# Reshaping a helical minibinder against the probable metallo-hydrolase MJ0888

The target was MJ0888, a probable metallo-hydrolase from Methanococcales. Its site combined loops and helices, with aromatic side chains, accessible backbone and a few charged groups. All structures and binding outcomes here were computed, and none was tested by experiment.

Target sequence: MILKLNGYGYSSNSYLIIGKKNILIDPGTSGTFNILMEELERNGIKDIDLIINTHCHFDHTSADYLIEEYFNCPTIIEDKEVKHLKNGDEVTVSSLFGAKLNPPKEIIPLSEIEEELKSYGLEIIRTPGHTYGSISIIYENSLITGDTIFAYGVGRWDLPTGDVIQLRNSINLLERIANERNIDKLYPGHGEIGDRMAFSYAKLFI

Starting 73-residue binder: MELSSKQKKLRTRLNVAFYFFQIESQQLLGKFLHEMEQLVEKGGSKEDFLEVVRKYEKKFEDLFEEFIDDVFQ

Folding the sequences together gives this model.
């Protein structure tokens, strides 16, 4: 089961995978942390076992440290993004938001835990382009895409480590996977939950 | 020419506002196309198409108003 949370103001969407482990995808901004906590409580969620970031951008990650402090859970991010999250450097685009990223204390590179995540039903796809370490996640018949592809558009490729060729290739890969796996829902980092029509709409922009 | 402190703060608000405007405008364009394609499938009249156009004209007007309000909040 995937629960859509957050997505208010300048925050990313957050997603909670409820299963063998409670896994929070992209906690969003610290500015919407109280709203996220209210949503978790309203849904009876008492623990978060893991945070996974789809990429290091500020609007997905700036609440990582708050969730970590409250639930005592680590943050997982793709190996290429680890140093950027730790340092809050230009790749996180925190300066674009006029803010300073406060990183979580415990960061686990994705490669160290990927087999464990698979045992929880999560499959990781490297989908660079929005950032060079962006990932997407397959869970059941759903695809959590971060900022690679939205229901009605695509992520930017003009920010640090972004690349339009990588983004296009990643979206094409996701389309093939969605067809092969009969994916019926797309959970993007911004905007509405989508479906496979997202791949048709992406062609308007890339 | 270097920007003043006040101008730098305005640029920051513009950059954040534009970041979300870009995402929201993509959504509006995609939804607009979706509604137009539904009208094609149903055999919609020109007046049906014009109603969708007027709807999205208003939605884009509102989006631009939100954008400028974000820049000058």
């Amino acid at each position: 089961m995937i629960l859509k949370l957050n997505g208010y103001g300048y925050s990313s969407n957050s997603y909670l995978i409820i299963g063998k482990k409670n896994i929070l995808i992209d906690p969003g901004t610290s500015g919407t942390f109280n709203i996220l906590m209210e949503e978790l409580e309203r849904n009876g969620i008492k623990d978060i076992d893991l945070i996974i970031n789809t990429h290091c951008h500020f609007d997905h990650t700036s609440a990582d440290y708050l969730i970590e402090e409250y639930f005592n859970c680590p943050t997982i991010i793709e190996d290429k993004e680890v140093k950027h999250l730790k340092n809050g450097d230009e790749v996180t685009v925190s300066s674009l938001f006029g803010a300073k990223l406060n990183p979580p204390k415990e960061i686990i590179p994705l490669s160290e835990i990927e087999e464990e995540l698979k045992s929880y039903g999560l499959e990781i796809i490297r989908t660079p382009g929005h950032t060079y370490g962006s990932i997407s996640i397959i869970y059941e018949n759903s695809l959590i895409t971060g900022d690679t592809i939205f229901a009605y558009g695509v992520g930017r490729w003009d920010l640090p480590t972004g690349d339009v060729i990588q983004l296009r290739n990643s979206i094409n890969l996701l389309e093939r996977i969605a067809n092969e796996r009969n994916i019926d829902k797309l959970y993007p980092g911004h905007g509405e939950i989508g479906d496979r029509m997202a791949f048709s709409y992406a062609k308007l922009f890339i | 020419m270097e920007l003043s402190s006040k101008q730098k703060k305005l640029r920051t608000r513009l950059n954040v506002a534009f970041y979300f405007f870009q995402i929201e405008s993509q959504q509006l364009l995609g939804k607009f196309l979706h509604e137009m394609e539904q009208l094609v499938e149903k055999g919609g009249s020109k007046e049906d198409f014009l109603e969708v156009v007027r709807k999205y004209e208003k939605k884009f007007e509102d989006l631009f108003e939100e954008f400028i309000d974000d820049v000058f909040q």

The binder began with its first helix laid across the site. Asn15 through Phe20 faced target Tyr10, Leu96 and Phe97, the middle turns met target Phe150, Arg156 and His190, and the later turns reached target Tyr152, Glu192, Tyr201 and Phe205. Each variant was made from the best design so far, the incumbent, and compared with it. Residues below belong to the binder unless marked as the target's.

## V16L and L33A

V16L with L33A came out ahead in the prediction and became the incumbent. Leu16 rested against target Tyr10 and Phe97, as valine had, while Ala33 gave up most of the contact with target Leu204. The longer leucine may have fitted the aromatic pair better, although neither mutation was tested alone.

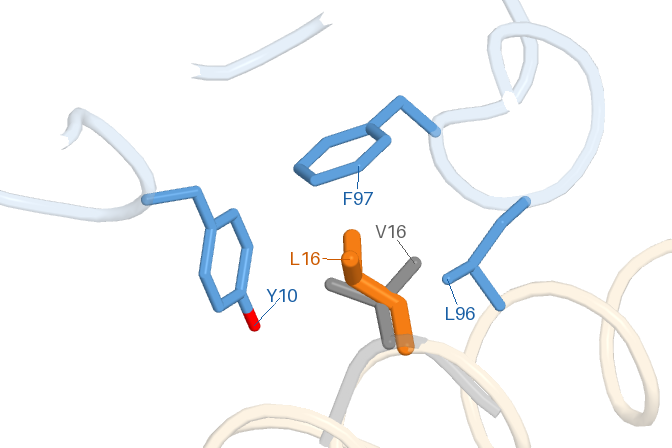
V16L beside target Tyr10, Leu96 and Phe97, with the old side chain gray, the new one orange and target residues blue. Only one of the repeated predictions is pictured each time, with dashes for its possible hydrogen bonds; the text follows the consensus of the predictions, so the two can differ.

## F20L and K31E

F20L with K31E was far less likely to bind, by the model. Phe20 had spanned target Tyr10, Phe97 and His190, but leucine reached only the first. Glu31 stayed against target Tyr152 but lost the salt bridge to target Glu192, putting like charges near each other. Either loss could have been costly.

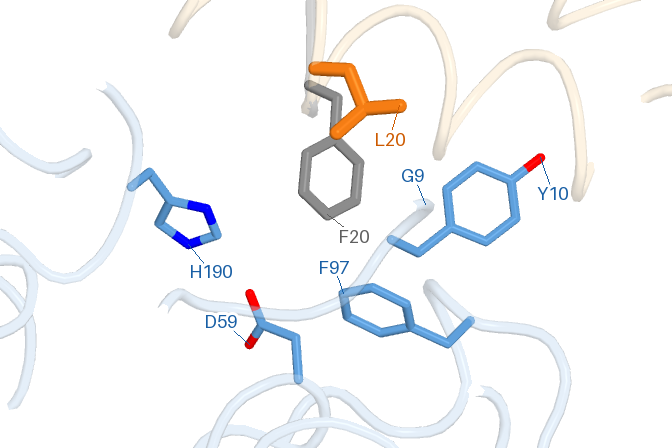
F20L near target Tyr10, Phe97 and His190.

## F20H and D70F

The F20H and D70F variant was inferior by the score. Histidine, smaller and more polar than phenylalanine, kept target Tyr10 but lost target Phe97 and His190. Neither new packing of Phe70, on the second helix, against target Tyr10 nor a hydrogen bond from Tyr19 to target Asp59 made up the difference.

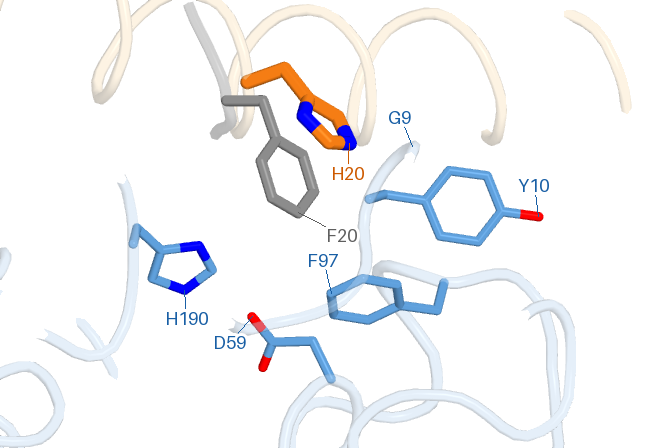
F20H with target Tyr10, Asp59, Phe97 and His190.

## F20D, I23V, K31F and A33Q

Together, F20D, I23V, K31F and A33Q fell far behind in the prediction. The binder could not be placed reliably, leaving no contacts to interpret. An acid facing aromatic rings and the removal of a salt-bridging lysine were both plausible liabilities.

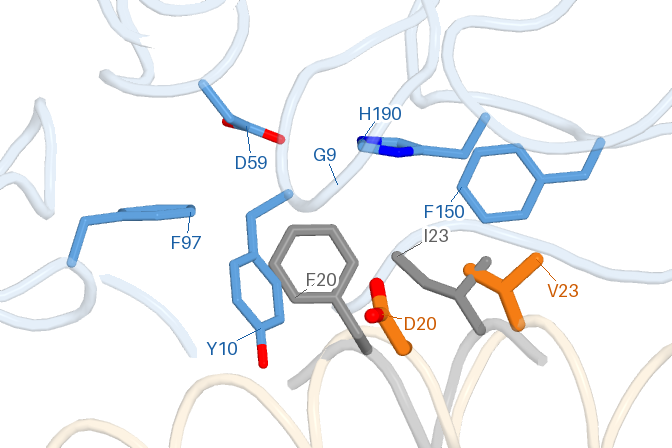
F20D and I23V with target Tyr10, Phe97, Phe150 and His190.

## L16Y and Q22D

With L16Y and Q22D, the design was less likely to bind, by the model. Tyr16 retained target Tyr10 and Phe97, but Tyr19 lost its packing against target Leu96 and Arg156, and Phe20 lost target Phe97. The bulkier ring may have displaced its neighbors. Asp22, shorter than glutamine, only grazed target Arg156 despite its complementary charge.

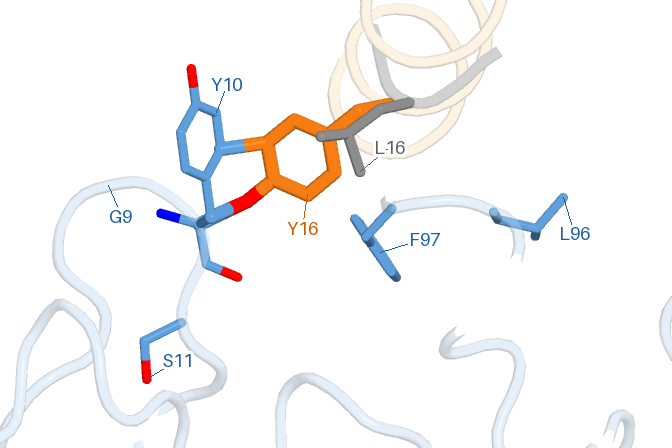
L16Y beside target Tyr10, Leu96 and Phe97.

## L14F and I23M

L14F plus I23M was superior by the score, and both were carried forward. Position 14 had no lasting target contact either way. Met23 lay against target Phe150 and His190, as isoleucine had. Elsewhere, Gln27 gained target Phe150 and Asp70 hydrogen-bonded to target Tyr10, while Gln22 lost packing against target Arg156. Flexible, unbranched methionine perhaps let the binder settle differently.

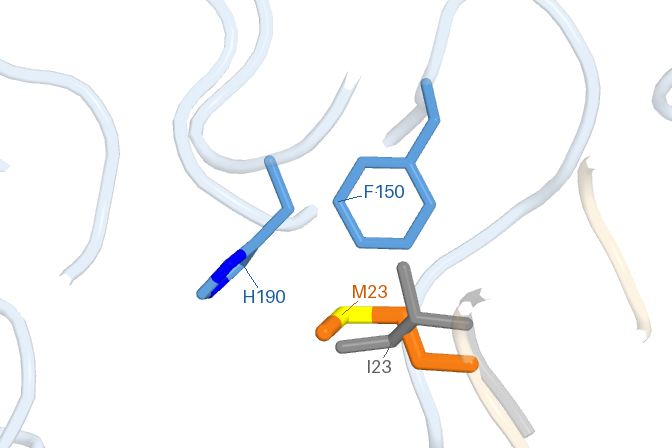
I23M next to target Phe150 and His190.

## N15D, F20I, Q27G and D70N

Combining N15D, F20I, Q27G and D70N put the design far behind in the prediction. Ile20 lost target Phe97, Gly27 surrendered the packing against target Phe150 and Tyr152, and Asn70 lost the hydrogen bond to target Tyr10. Position 15 remained marginal. Glycine may also have destabilized the helix.

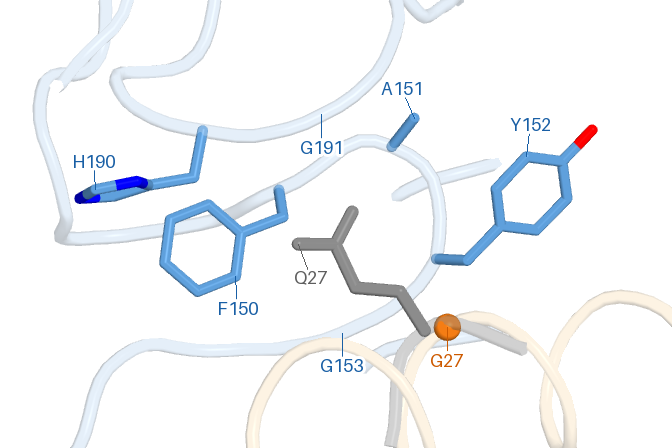
Q27G near target Phe150, Tyr152 and His190.

## Y19F and E61A

Y19F with E61A came out about level in the prediction and was not kept. Phe19 preserved tyrosine's contacts with target Leu96, Arg156 and Leu159, suggesting that the hydroxyl was dispensable. Position 61 never engaged the target consistently.

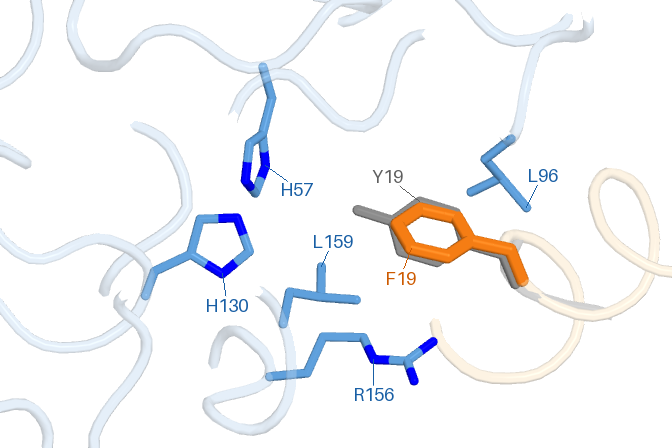
Y19F among target Leu96, Arg156 and Leu159.

## K6E, Q22E, M23E and A33M

K6E, Q22E, M23E and A33M left the design about as likely to bind, by the model, so the incumbent stayed. Glu22 turned a hydrogen bond with target Arg156 into a salt bridge, Met33 reached target Leu204, and Glu23 still lay against target Phe150 and His190. Position 6 remained outside the interface. The cost of partly burying Glu23's charge may have offset the gains.

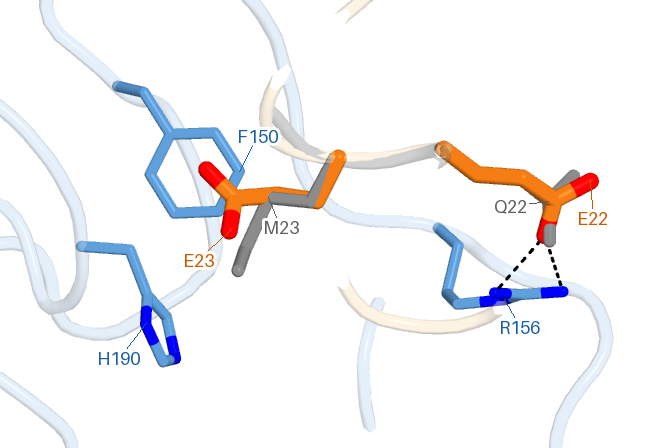
M23E and Q22E with target Phe150, Arg156 and His190.

## G30V and D70V

G30V with D70V proved inferior by the score. Where glycine had made little contact, Val30 pressed against target Tyr152, Tyr201 and Phe205, but His34 lost its packing and hydrogen bond with target Tyr201. Valine may have wedged this end of the helix away. Val70 also forfeited the hydrogen bond to target Tyr10, although Gln73 supplied another.

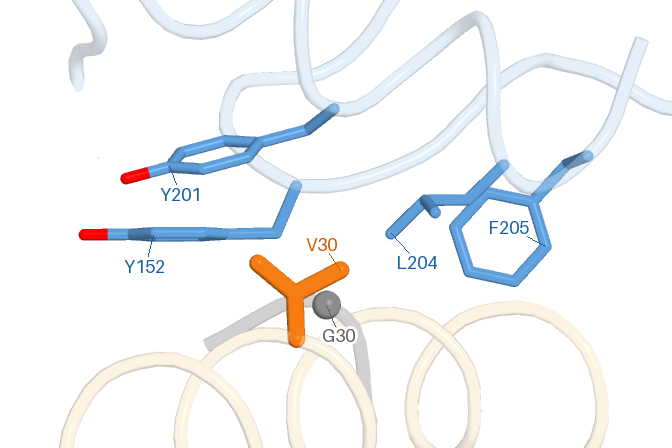
G30V facing target Tyr152, Tyr201 and Phe205.

## T12Q, Y19F, Q22E and L39A

T12Q, Y19F, Q22E and L39A made the design more likely to bind, by the model, and all four entered the incumbent. Thr12 had only brushed target Leu96, whereas the longer Gln12 hydrogen-bonded to the backbone of target Ser95 and Leu96. Phe19 kept the ring's contacts, Glu22 formed the salt bridge with target Arg156, and position 39 stayed outside the interface. Because Y19F and Q22E had each appeared in neutral variants, Gln12 was a tempting explanation, though it was not isolated.

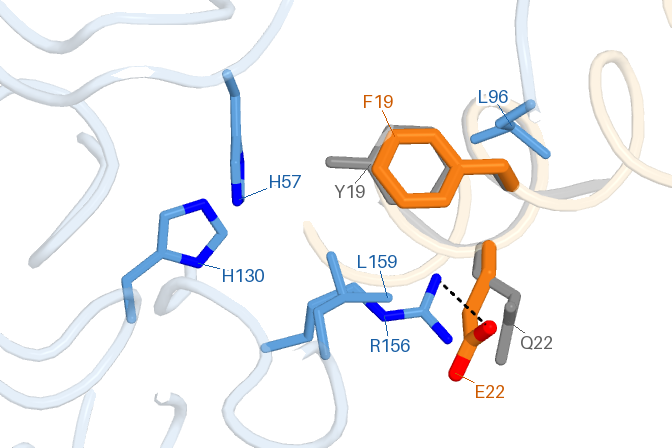
Y19F and Q22E beside target Leu96, Arg156 and Leu159.

## L50R and E51K

L50R with E51K was roughly equivalent by the score and was not adopted. Both positions lay on the second helix, without persistent target contact before or after.

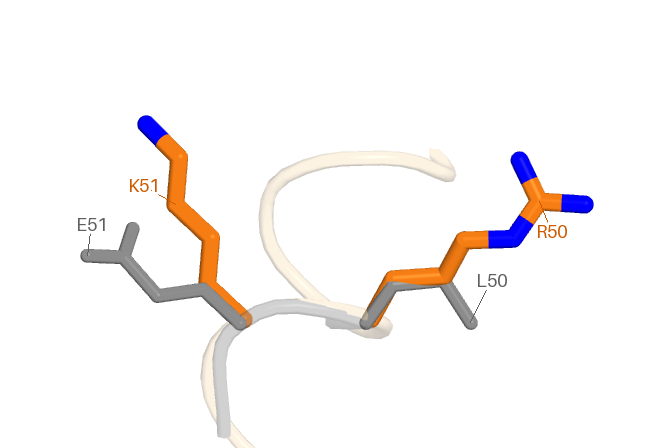
L50R and E51K, with no target residue near enough to draw.

## Q12K and Q26L

The Q12K and Q26L pair came out far behind in the prediction. Lys12 lost the backbone hydrogen bonds to target Ser95 and Leu96. Leu26 kept target Phe205 but lost target Gly153 and the hydrogen bond to the backbone of target Val154, and Leu29 slipped off target Phe205. Glutamine's amide can both donate and accept hydrogen bonds, which probably suited these stretches of backbone.

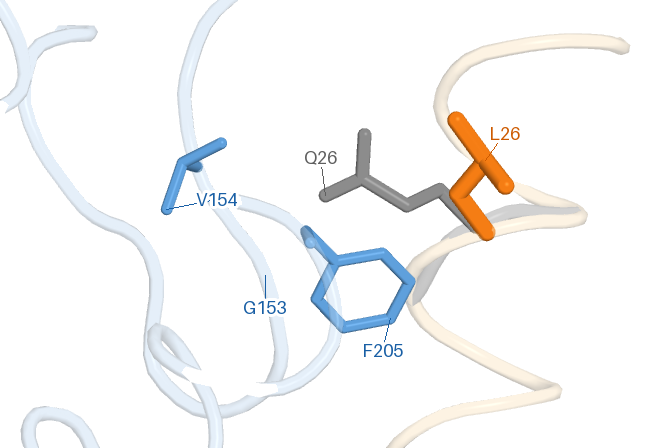
Q26L near target Gly153, Val154 and Phe205.

## L16V, F19W, F20M and K31L

The variant carrying L16V, F19W, F20M and K31L was far inferior by the score. Val16 lost target Leu96, and Trp19 traded target Arg156 for target Val93 and Phe97. Met20 left target Asp59 and Phe97, while Leu31 could not form the salt bridge to target Glu192. The losses were too widespread to assign to one mutation.

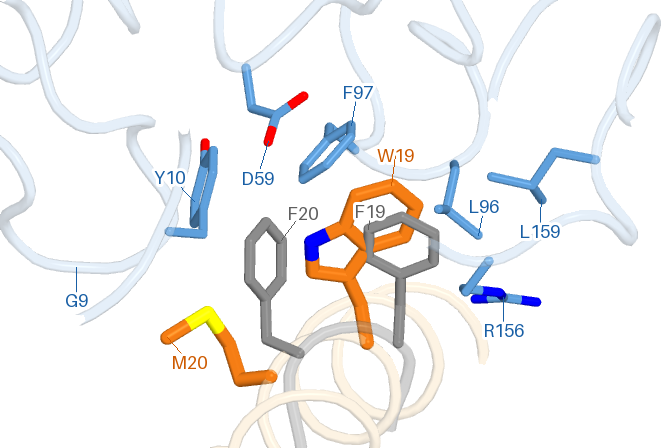
F19W and F20M with target Tyr10, Leu96, Phe97 and Arg156.

## Q12E and L16S

Q12E with L16S was much less likely to bind, by the model. Glu12 lost the bonds to target Ser95 and Leu96, possibly because a carboxylate cannot donate to backbone carbonyls. Small, polar Ser16 scarcely reached target Tyr10, Leu96 and Phe97, the hydrophobic patch that leucine had covered.

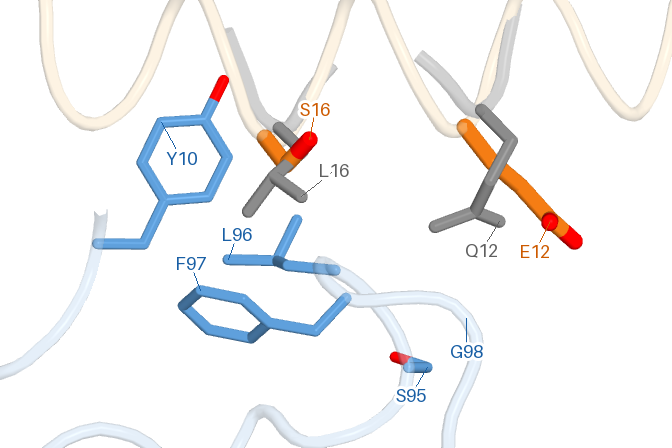
L16S and Q12E beside target Tyr10, Ser95, Leu96 and Phe97.

## Q26S and Q27I

Q26S and Q27I together landed far behind in the prediction. Ser26 lost the backbone bond to target Val154 and the packing against target Gly153 and Phe205. Ile27 held target Phe150 but lost target Tyr152. Serine, though polar, apparently lacked glutamine's reach.

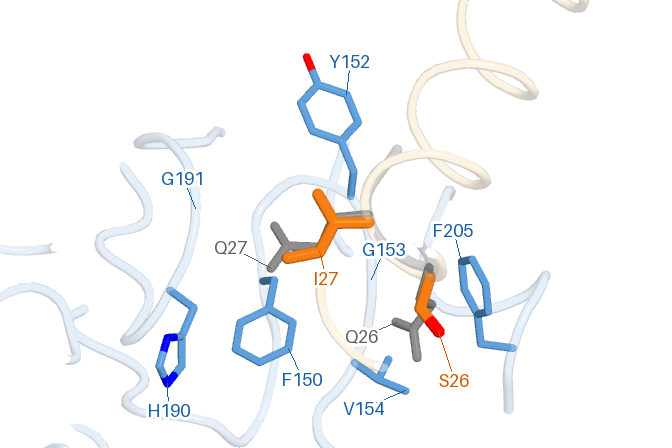
Q27I and Q26S with target Phe150, Tyr152, Val154 and Phe205.

## Q12P, F19E, F20I and K31M

With Q12P, F19E, F20I and K31M, the design was far inferior by the score. No dependable arrangement of the complex emerged. Proline may have disrupted the first helix, while the other mutations removed two aromatic rings and a salt-bridging charge.

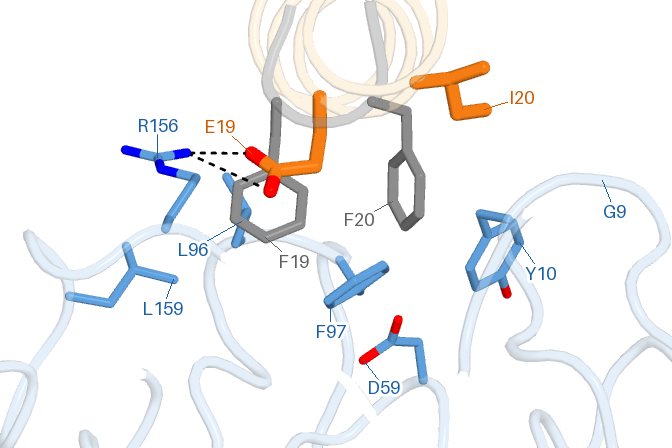
F19E and F20I with target Tyr10, Leu96, Phe97 and Arg156.

## The resulting design and the target's preferences

The best design came from the T12Q, Y19F, Q22E and L39A variant, which had inherited V16L, L33A, L14F and I23M. It finished far ahead of the start in the prediction, with a confidently modeled interface.

Final sequence: MELSSKQKKLRQRFNLAFFFFEMESQQLLGKFAHEMEQAVEKGGSKEDFLEVVRKYEKKFEDLFEEFIDDVFQ

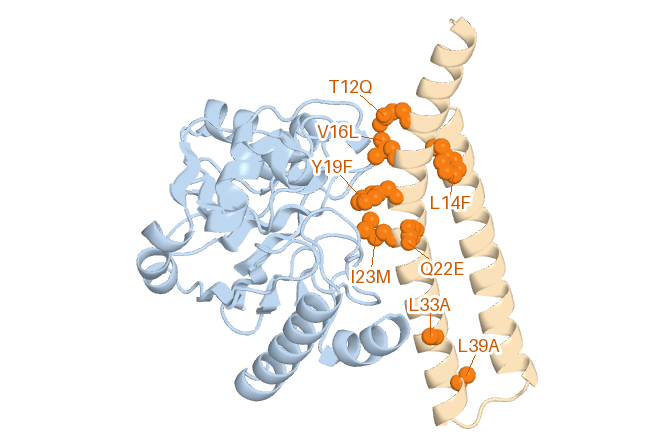
The whole final complex, with the target pale blue, the binder pale orange and side chains that differ from the start as orange spheres.

The predictions favored a hydrophobic cluster over target Tyr10, Leu96 and Phe97: leucine at 16, phenylalanine or tyrosine at 19, and phenylalanine at 20. Every variant that replaced Phe20 fell behind, although each also carried other mutations. Methionine at 23 and glutamine at 27 extended the packing across target Phe150, His190 and Tyr152.

Around this cluster, the model preferred polar groups that could reach specific partners. Gln12 and Gln26 bonded to target backbone, Glu22 and Lys31 paired with target Arg156 and Glu192, and His34 and Asp70 bonded to target Tyr201 and Tyr10, respectively.

With the caveat that mutations always came in groups, the predictions argued against serine or tyrosine at 16, valine at 30, replacing the glutamines at 12, 26 and 27, and giving up Lys31 or Asp70. Packing against target Leu204 appeared dispensable, and changes away from the interface brought no clear benefit of their own.